# A nanobody against an eL8/eL30-family protein

A surface that mixes strand backbone, greasy side chains and charged groups poses an awkward problem: a binder must displace water without stranding polar atoms. Here a nanobody faces such a site on a ribosomal protein eL8/eL30/eS12/Gadd45 domain-containing protein from Bacillota. Every structure and outcome below is computed, and none is measured.

Target: MEGEKSSNSAGPAVVAGLREVTRGIKENRIKSVTIALNADEKLKNQLSSICLLNKIPMSYIRSKEELGQIMGLEVSCSVTGELK

Starting nanobody: QVQLVESGGGLVQAGGSLRLSCAVSGRTSSIAQMGWFRQAPGKEREFVATIIRSDGSTLYADSVKGRFTISRDTAKNMVFLQMNSLKIEDTALYYCAVSPVISLRPGYRPSIGTYWGQGTQVTVSS

Here is the predicted structure of the unmutated complex.
């Protein structure tokens, strides 16, 4: 069972933020990207292009607040990348 | 937190049908996508079907297209899997999963934040 194992406490490692995710993609360390639907349109367009070019699958969540919550962050977050 | 309870599994002859149900409870307001996965002995868990809560859009694994139908009851927070024309290779432990994250990518894999049920066994005999 991949990163969604039976409620074990440790989740998969992620990076957050446009800069960190973009760097991770370029360094081939990202296996998937999650983006908040209420994130800035320019950011969403930029990430979509990068992910398409690098064949990185994208997923979406309704809000930056929810993304921060599920990733265990103290603040809202526009984008996360799951590390390989 | 969210709890899921699957039901409807059992023993059935090849060519038969079963309907799986999943009751979702707890803090369900953020749930956006629901689905079914299965794991046969000695194999990795694999995607079966998924449905978007808000608009009912679906995606199926190629191995089950035309035979399985996923549906949901938004008011009751339930998700269902109608399995027709069952084959011996459909034998597996079937898991319900729900997530606040939407993904319809080929080869769908659950994201961070996914809640899983305990599974219900489906056994197809010849």
């Amino acid at each position: 069972m991949e990163g969604e194992k039976s409620s074990n406490s440790a989740g998969p490692a992620v990076v957050a933020g446009l800069r960190e995710v973009t760097r991770g993609i370029k360094e081939n360390r990202i296996k998937s990207v999650t983006i908040a639907l209420n994130a800035d349109e320019k950011l969403k367009n930029q990430l979509s292009s990068i992910c398409l070019l690098n064949k990185i699958p994208m997923s979406y969540i309704r809000s930056k607040e929810e993304l921060g919550q599920i990733m265990g962050l103290e603040v809202s977050c526009s984008v996360t990348g799951e590390l390989k | 937190q969210v709890q899921l309870v699957e039901s409807g599994g059992g023993l059935v002859q090849a060519g038969g049908s079963l309907r799986l149900s999943c009751a979702v409870s707890g803090r369900t307001s953020s749930i956006a996508q629901m689905g079914w996965f299965r794991q046969a002995p000695g194999k990795e868990r694999e995607f079966v079907a998924t449905i978007i809560r808000s608009d009912g859009s679906t995606l199926y694994a190629d191995s089950v297209k035309g035979r399985f139908t996923i549906s949901r009851d938004t008011a009751k927070n339930m998700v269902f899997l109608q399995m027709n024309s069952l084959k011996i290779e459909d034998t597996a432990l079937y898991y319900c999963a729900v997530s606040p994250v939407i993904s319809l990518r080929p080869g769908y894999r659950p994201s961070i934040g996914t809640y899983w049920g305990q599974g219900t066994q489906v056994t197809v005999s010849s």

Numbering runs sequentially along each chain, without an antibody scheme. All edits are in the binder, and each variant is built from and compared with the best design so far.

## CDR3 and the target's strand

Binder Ile102 makes a backbone hydrogen bond with target Tyr60, while Pro110 and Ser111 lack steady contacts. What is the effect of histidine in place of Ile102, lysine in place of Pro110 and histidine in place of Ser111?

Predicted binding suffers, so the starting design stays. The variant has no reliable pose, and no single edit can be blamed.

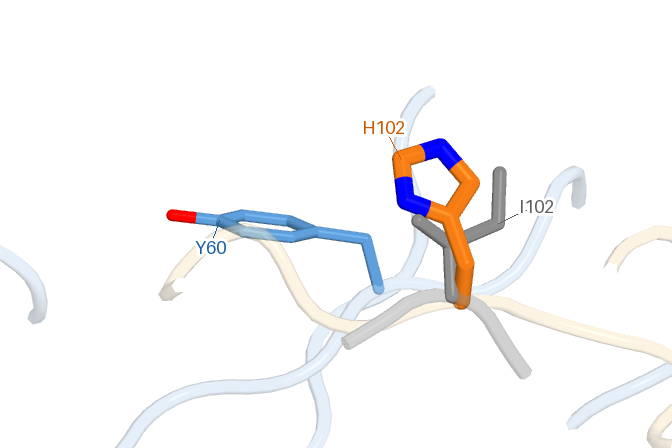
Histidine in place of Ile102 near target Tyr60, overlaid on the earlier pose, with the old side chain gray, the new one orange and target residues blue. Here and below, any dashes link polar atoms that lie close in one sampled model; the text counts only contacts that most of the models share.

Would valine in place of Ile102, that same partner of Tyr60, and glycine in place of Arg105, which rests on target Pro57, hurt the binder's grip?

No, the grip is predicted to improve, and both edits are kept. The pose shifts, Val102 retains the backbone bond and Gly105 makes no lasting contact. Smaller residues may let the loop settle differently, though their contributions cannot be separated.

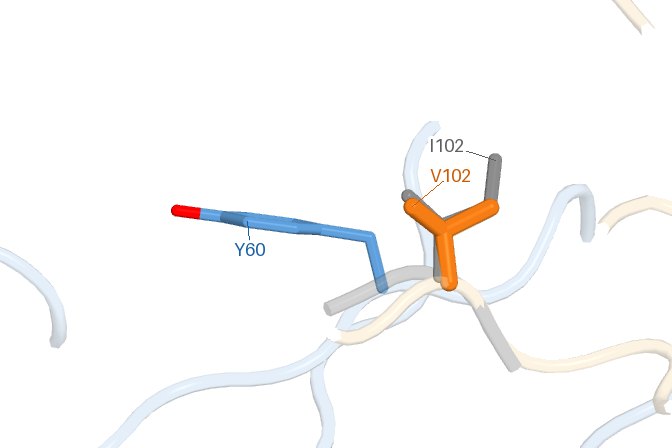
Valine in place of Ile102, beside target Tyr60.

Leu104 has no steady hold on the target. Is isoleucine in place of Leu104 beneficial, detrimental or neutral?

It is highly beneficial in the prediction, and is carried forward. In a shifted pose, Ile104 bonds backbone to backbone with target Met58 and packs against Met58, Ser59 and Tyr60. Binder Val102 gains packing on Tyr60, and Arg109 reaches target Pro57 and the Met58 backbone, although Ser103 loses its bond to Ser59. Isoleucine branches close to the backbone, which favors an extended shape and probably helps the strands pair.

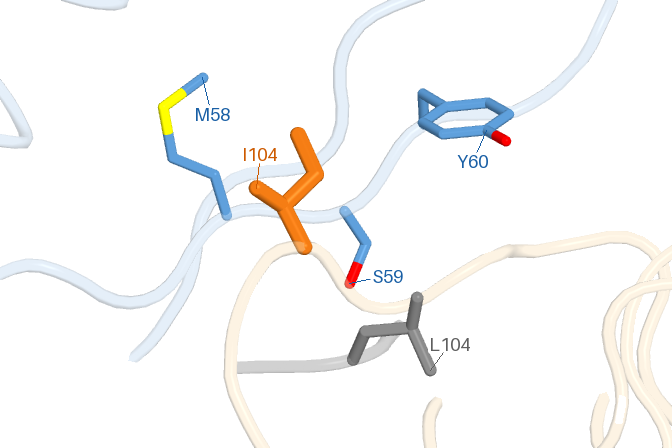
Isoleucine in place of Leu104, with target Met58, Ser59 and Tyr60.

## CDR1, CDR2 and both sides of CDR3

In CDR1, Ser30 hydrogen-bonds to target Glu66. With isoleucine in place of Ser30, how does the binder compare with the best design so far?

It is predicted to bind far worse, and is dropped. Ile30 only grazes target Arg62 and Glu66, and binder Arg109 loses a bond to Ser59. A hydrocarbon side chain probably cannot satisfy these charged neighbors as a hydroxyl can.

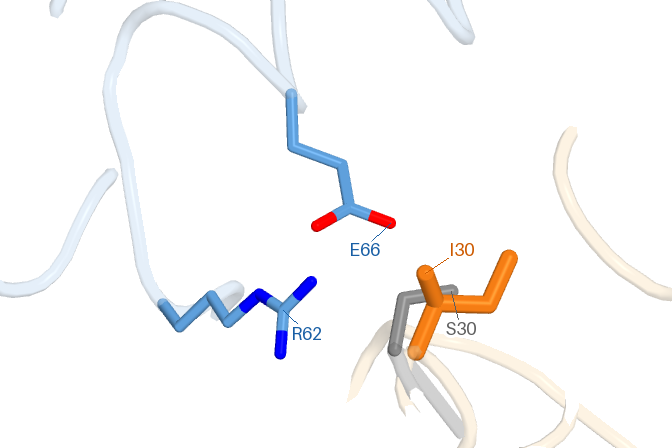
Isoleucine in place of Ser30, near target Arg62 and Glu66.

Ile52 in CDR2 makes no steady contact, whereas Arg109 lies against target Pro57 and hydrogen-bonds to Ser59 and the Met58 backbone. Are threonine in place of Ile52 and tyrosine in place of Arg109 bad news?

Yes, the prediction is very bad news, and neither is kept. Neither new residue engages the target. The loss of arginine's bonds is the likelier cause, though this pair cannot establish that.

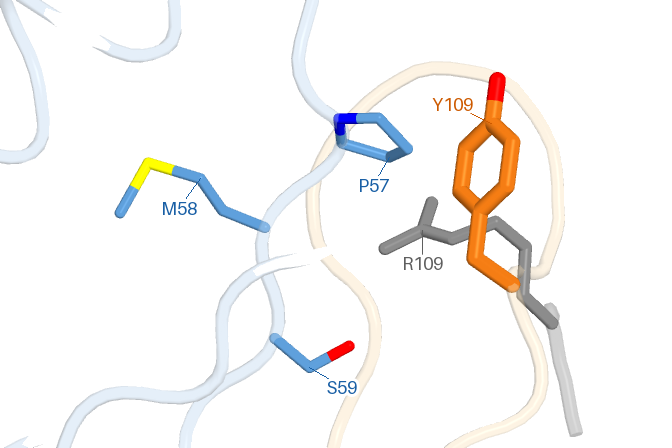
Tyrosine in place of Arg109, with target Pro57, Met58 and Ser59.

Val101 sits against target Thr34 and Ile61. How does isoleucine in place of Val101 affect binding?

Predicted binding improves, and the edit joins the best design so far. Ile101 has the same partners, so the contacts alone do not explain the gain. Its extra carbon may fill this largely nonpolar spot more snugly.

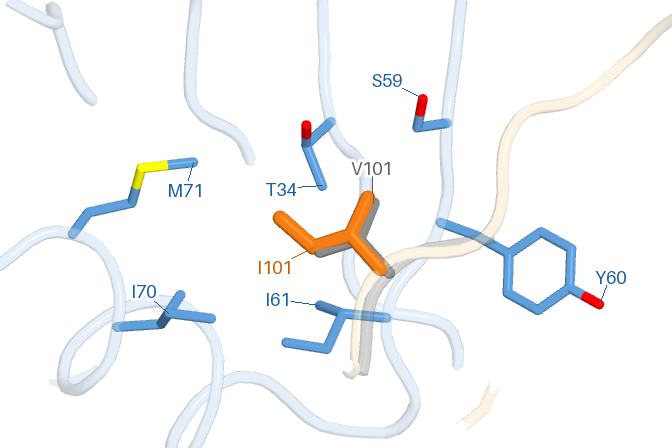
Isoleucine in place of Val101, among target Thr34, Ile61, Ile70 and Met71.

Ile112 packs against target Met71 and Glu82. Would alanine in place of Ile112 weaken the grip?

Yes, the modelled grip weakens greatly, so isoleucine stays. Ala112 reaches only Met71, while binder Ile104 loses its packing on Ser59 and Arg109 its bond to Met58. The larger side chain seems to brace the whole loop.

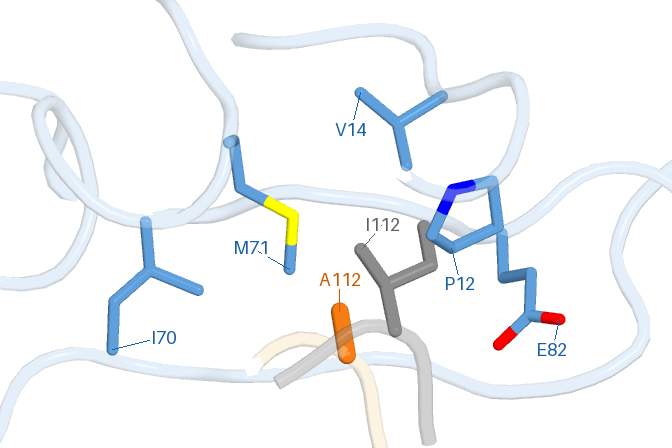
Alanine in place of Ile112, near target Val14, Met71 and Glu82.

Arg109 still engages target Pro57, Met58 and Ser59. Which describes phenylalanine in place of Arg109: beneficial, detrimental or neutral?

It is predicted to be severely detrimental, and is discarded. Phe109 finds no steady partner, the pose moves, and binder Pro100, Ile104 and Ile112 each lose some packing. This lone edit suggests that an aromatic ring cannot replace arginine's long reach and hydrogen-bond donors.

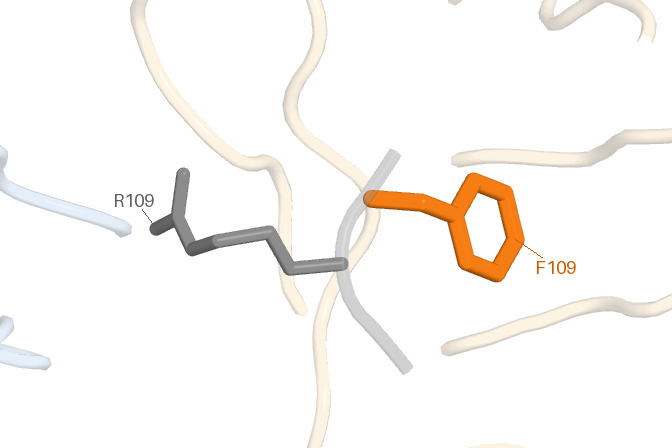
Phenylalanine in place of Arg109, with the old binder overlaid on the new pose and no target residue near enough to draw.

Ser103 just brushes target Met58 and Ser59, and Ile112 rests on Met71 and Glu82. How does the binder fare with aspartate in place of Ser103 and leucine in place of Ile112?

It is expected to bind much worse, and both edits are rejected. No trustworthy pose emerges. The new charge or the altered branching could be responsible.

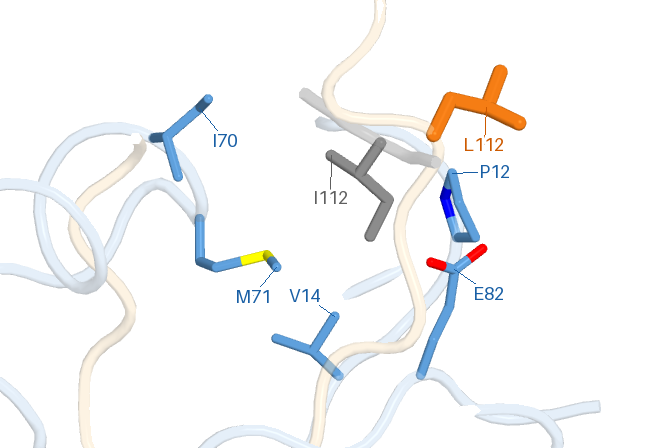
Leucine in place of Ile112, overlaid on the earlier pose near target Val14, Met71 and Glu82.

Ser29 lightly touches target Arg62, while Ala32 and Tyr108 have no steady contacts. Do phenylalanine in place of Ser29, glycine in place of Ala32 and phenylalanine in place of Tyr108 spell trouble?

No, the prediction is good news, and all three are retained. Phe29 merely skims target Glu66 and Ile70, and the other two remain unengaged. Binder Ser30, however, now packs against and hydrogen-bonds to Arg62, and bonds to Glu66 through backbone. The edits may together reposition CDR1, but none can be credited alone.

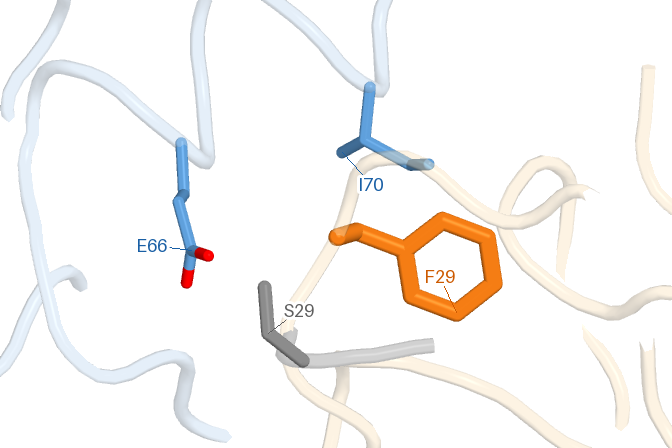
Phenylalanine in place of Ser29, near target Glu66 and Ile70, with the old binder overlaid on the new pose.

## Around binder positions 101 to 104

Ile101 contacts target Thr34 and Ile61, and Ser111 grazes Glu82. What do valine in place of Ile101 and alanine in place of Ser111 do to binding?

Computed binding suffers, and the pair is set aside. Val101 adds a contact with target Ser59 and Ala111 still grazes Glu82, but binder Ile112 loses a backbone bond to Glu82 and Tyr115 leaves target Ile70. This fits the earlier preference for isoleucine at 101, though alanine may contribute.

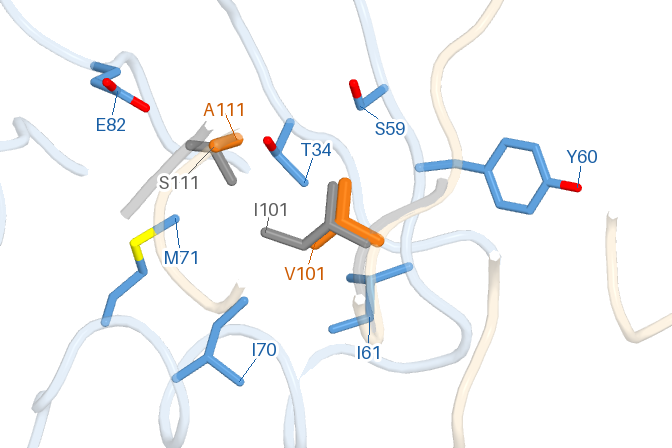
Valine in place of Ile101 and alanine in place of Ser111, with target Thr34, Ser59, Ile61 and Glu82.

Ile104 pairs with the target's Met58 backbone and lies across Met58, Ser59 and Tyr60. Would glutamate in place of Ile104 hurt?

Yes, it is predicted to weaken binding, and is not adopted. Glu104 preserves the backbone bond and the packing on Met58 and Tyr60, but loses Ser59. A flexible, charged side chain probably covers this stretch less well.

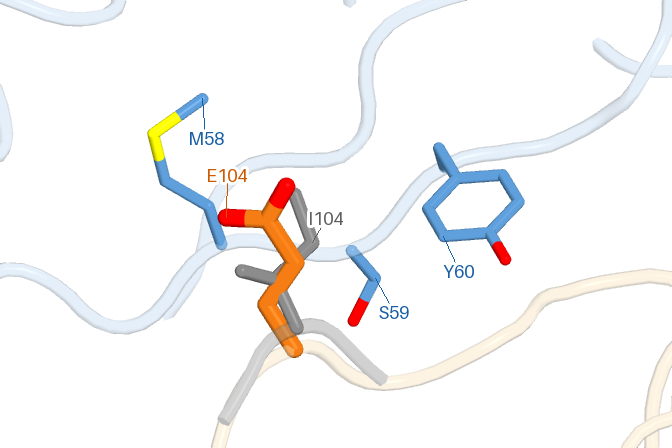
Glutamate in place of Ile104, with target Met58, Ser59 and Tyr60.

Ser103 has only glancing contact with target Met58 and Ser59. Is asparagine in place of Ser103 beneficial, detrimental or neutral?

It is modelled as detrimental, so serine remains. Asn103 gains a hydrogen bond to Ser59, yet binder Ser30 loses its packing on target Arg62 and Ile112 its backbone bond to Glu82. The new bond apparently comes at the expense of fit elsewhere.

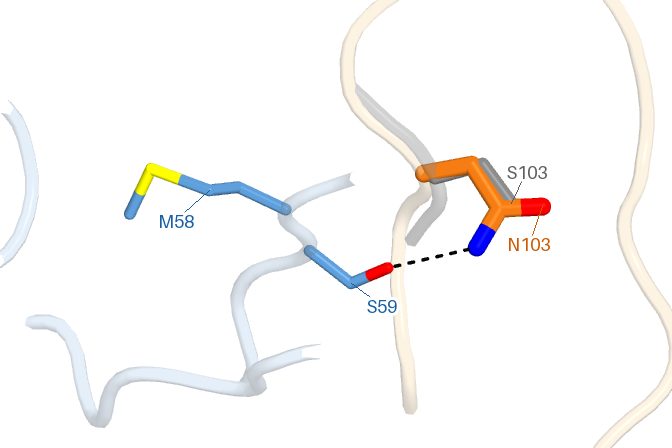
Asparagine in place of Ser103, beside target Met58 and Ser59.

With tyrosine in place of Ser103, at that same lightly touching position, how does the binder compare?

It is predicted to bind far worse, and the edit is dropped. Tyr103 packs against target Ser59, but the losses seen with asparagine recur, and binder Arg109 also loses its bond to Ser59. There appears to be little room for anything larger than serine.

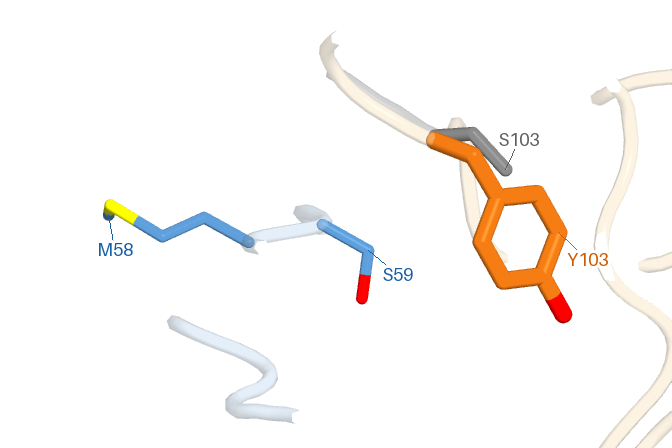
Tyrosine in place of Ser103, beside target Met58 and Ser59.

Ile101 meets target Thr34 and Ile61, Ile104 spans Met58 to Tyr60, and Ser111 brushes Glu82. Are glycine in place of Ile101, phenylalanine in place of Ile104 and tyrosine in place of Ser111 bad news?

Yes, predicted binding falls sharply, and none is kept. The pose is too uncertain to interpret, although removing both isoleucines plausibly undermines the packing.

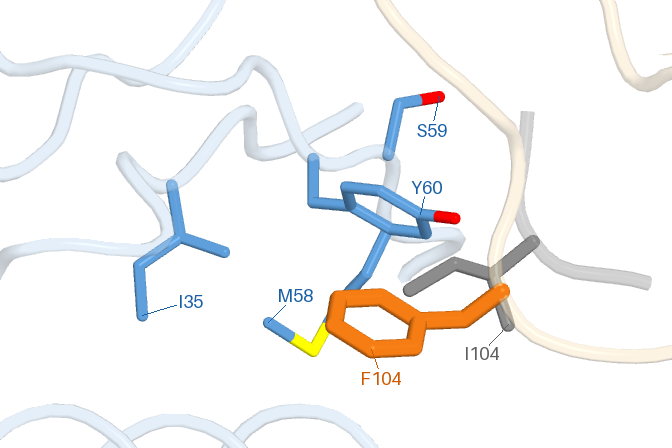
Phenylalanine in place of Ile104, with target Ile35, Met58, Ser59 and Tyr60.

Val102 bonds to and packs against target Tyr60, while Ile104 bonds to Met58 and covers Met58 to Tyr60. What is the effect of isoleucine in place of Val102 and serine in place of Ile104?

Modelled binding suffers badly, and the variant is discarded. Both backbone bonds survive, but Ile102 no longer packs on Tyr60, and Ser104 packs on Tyr60 alone. Strand pairing seems insufficient without well-fitted side chains.

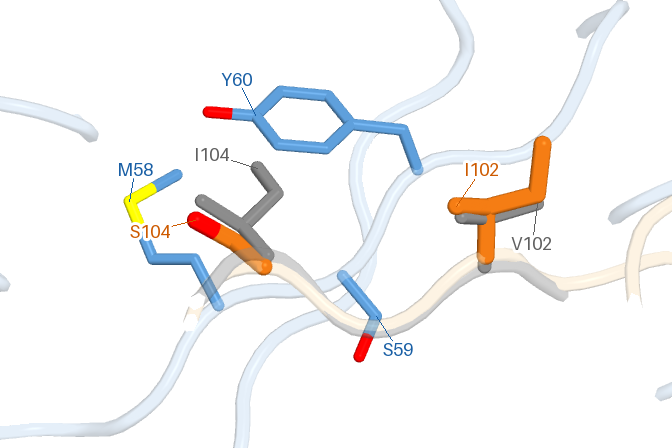
Serine in place of Ile104 and isoleucine in place of Val102, with target Met58, Ser59 and Tyr60.

Ile101 leans on target Thr34 and Ile61, and Val102 bonds to and rests on Tyr60. Would valine in place of Ile101 and tyrosine in place of Val102 loosen the grip?

Yes, the predicted grip is much weaker, and neither is retained. Both positions keep their partners, but binder Ile104 loses its bond and packing with target Met58, and Ser30 its packing on Arg62. The bulky ring may disturb the pairing, though its effect is not isolated.

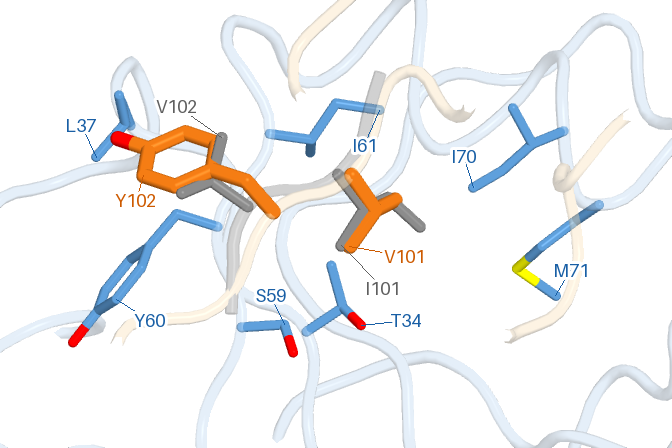
Valine in place of Ile101 and tyrosine in place of Val102, with target Thr34, Tyr60 and Ile61.

## The whole interface

The best design overall carries Phe29, Gly32, Ile101, Val102, Ile104, Gly105 and Phe108. It is predicted to bind far better than the starting nanobody, with a confidently modelled interface.

Final nanobody: QVQLVESGGGLVQAGGSLRLSCAVSGRTFSIGQMGWFRQAPGKEREFVATIIRSDGSTLYADSVKGRFTISRDTAKNMVFLQMNSLKIEDTALYYCAVSPIVSIGPGFRPSIGTYWGQGTQVTVSS

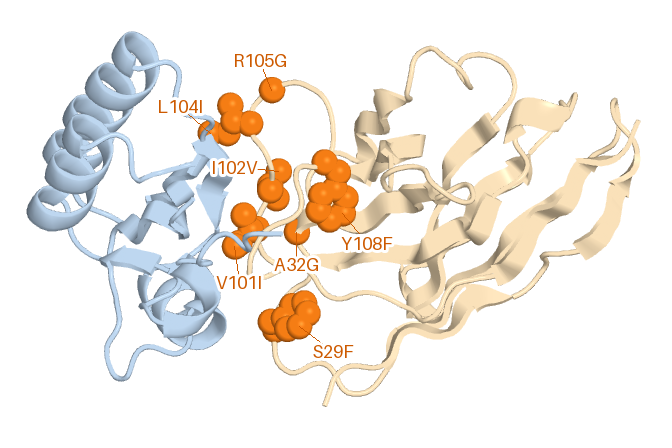
The final complex, with the target pale blue, the binder pale orange and side chains that differ from the start as orange spheres.

The predictions favor a CDR3 that pairs with the backbone of target Met58 and Tyr60, using branched nonpolar residues: isoleucine at 104 and, with less direct evidence, valine at 102. Binder Ile101 suits target Thr34 and Ile61, and Ile112 supplies bulk against Ala13, Met71 and Glu82. Binder Pro100 and Tyr115 cover target Ile70, though neither is tested.

Polar partners are favored alongside this packing: binder Arg109 for target Ser59 and the Met58 backbone, and Ser30 for Arg62 and Glu66. The predictions argue against aromatic rings at 109, a greasy side chain at 30, enlarging Ser103, shrinking Ile112 or putting a negative charge at 104.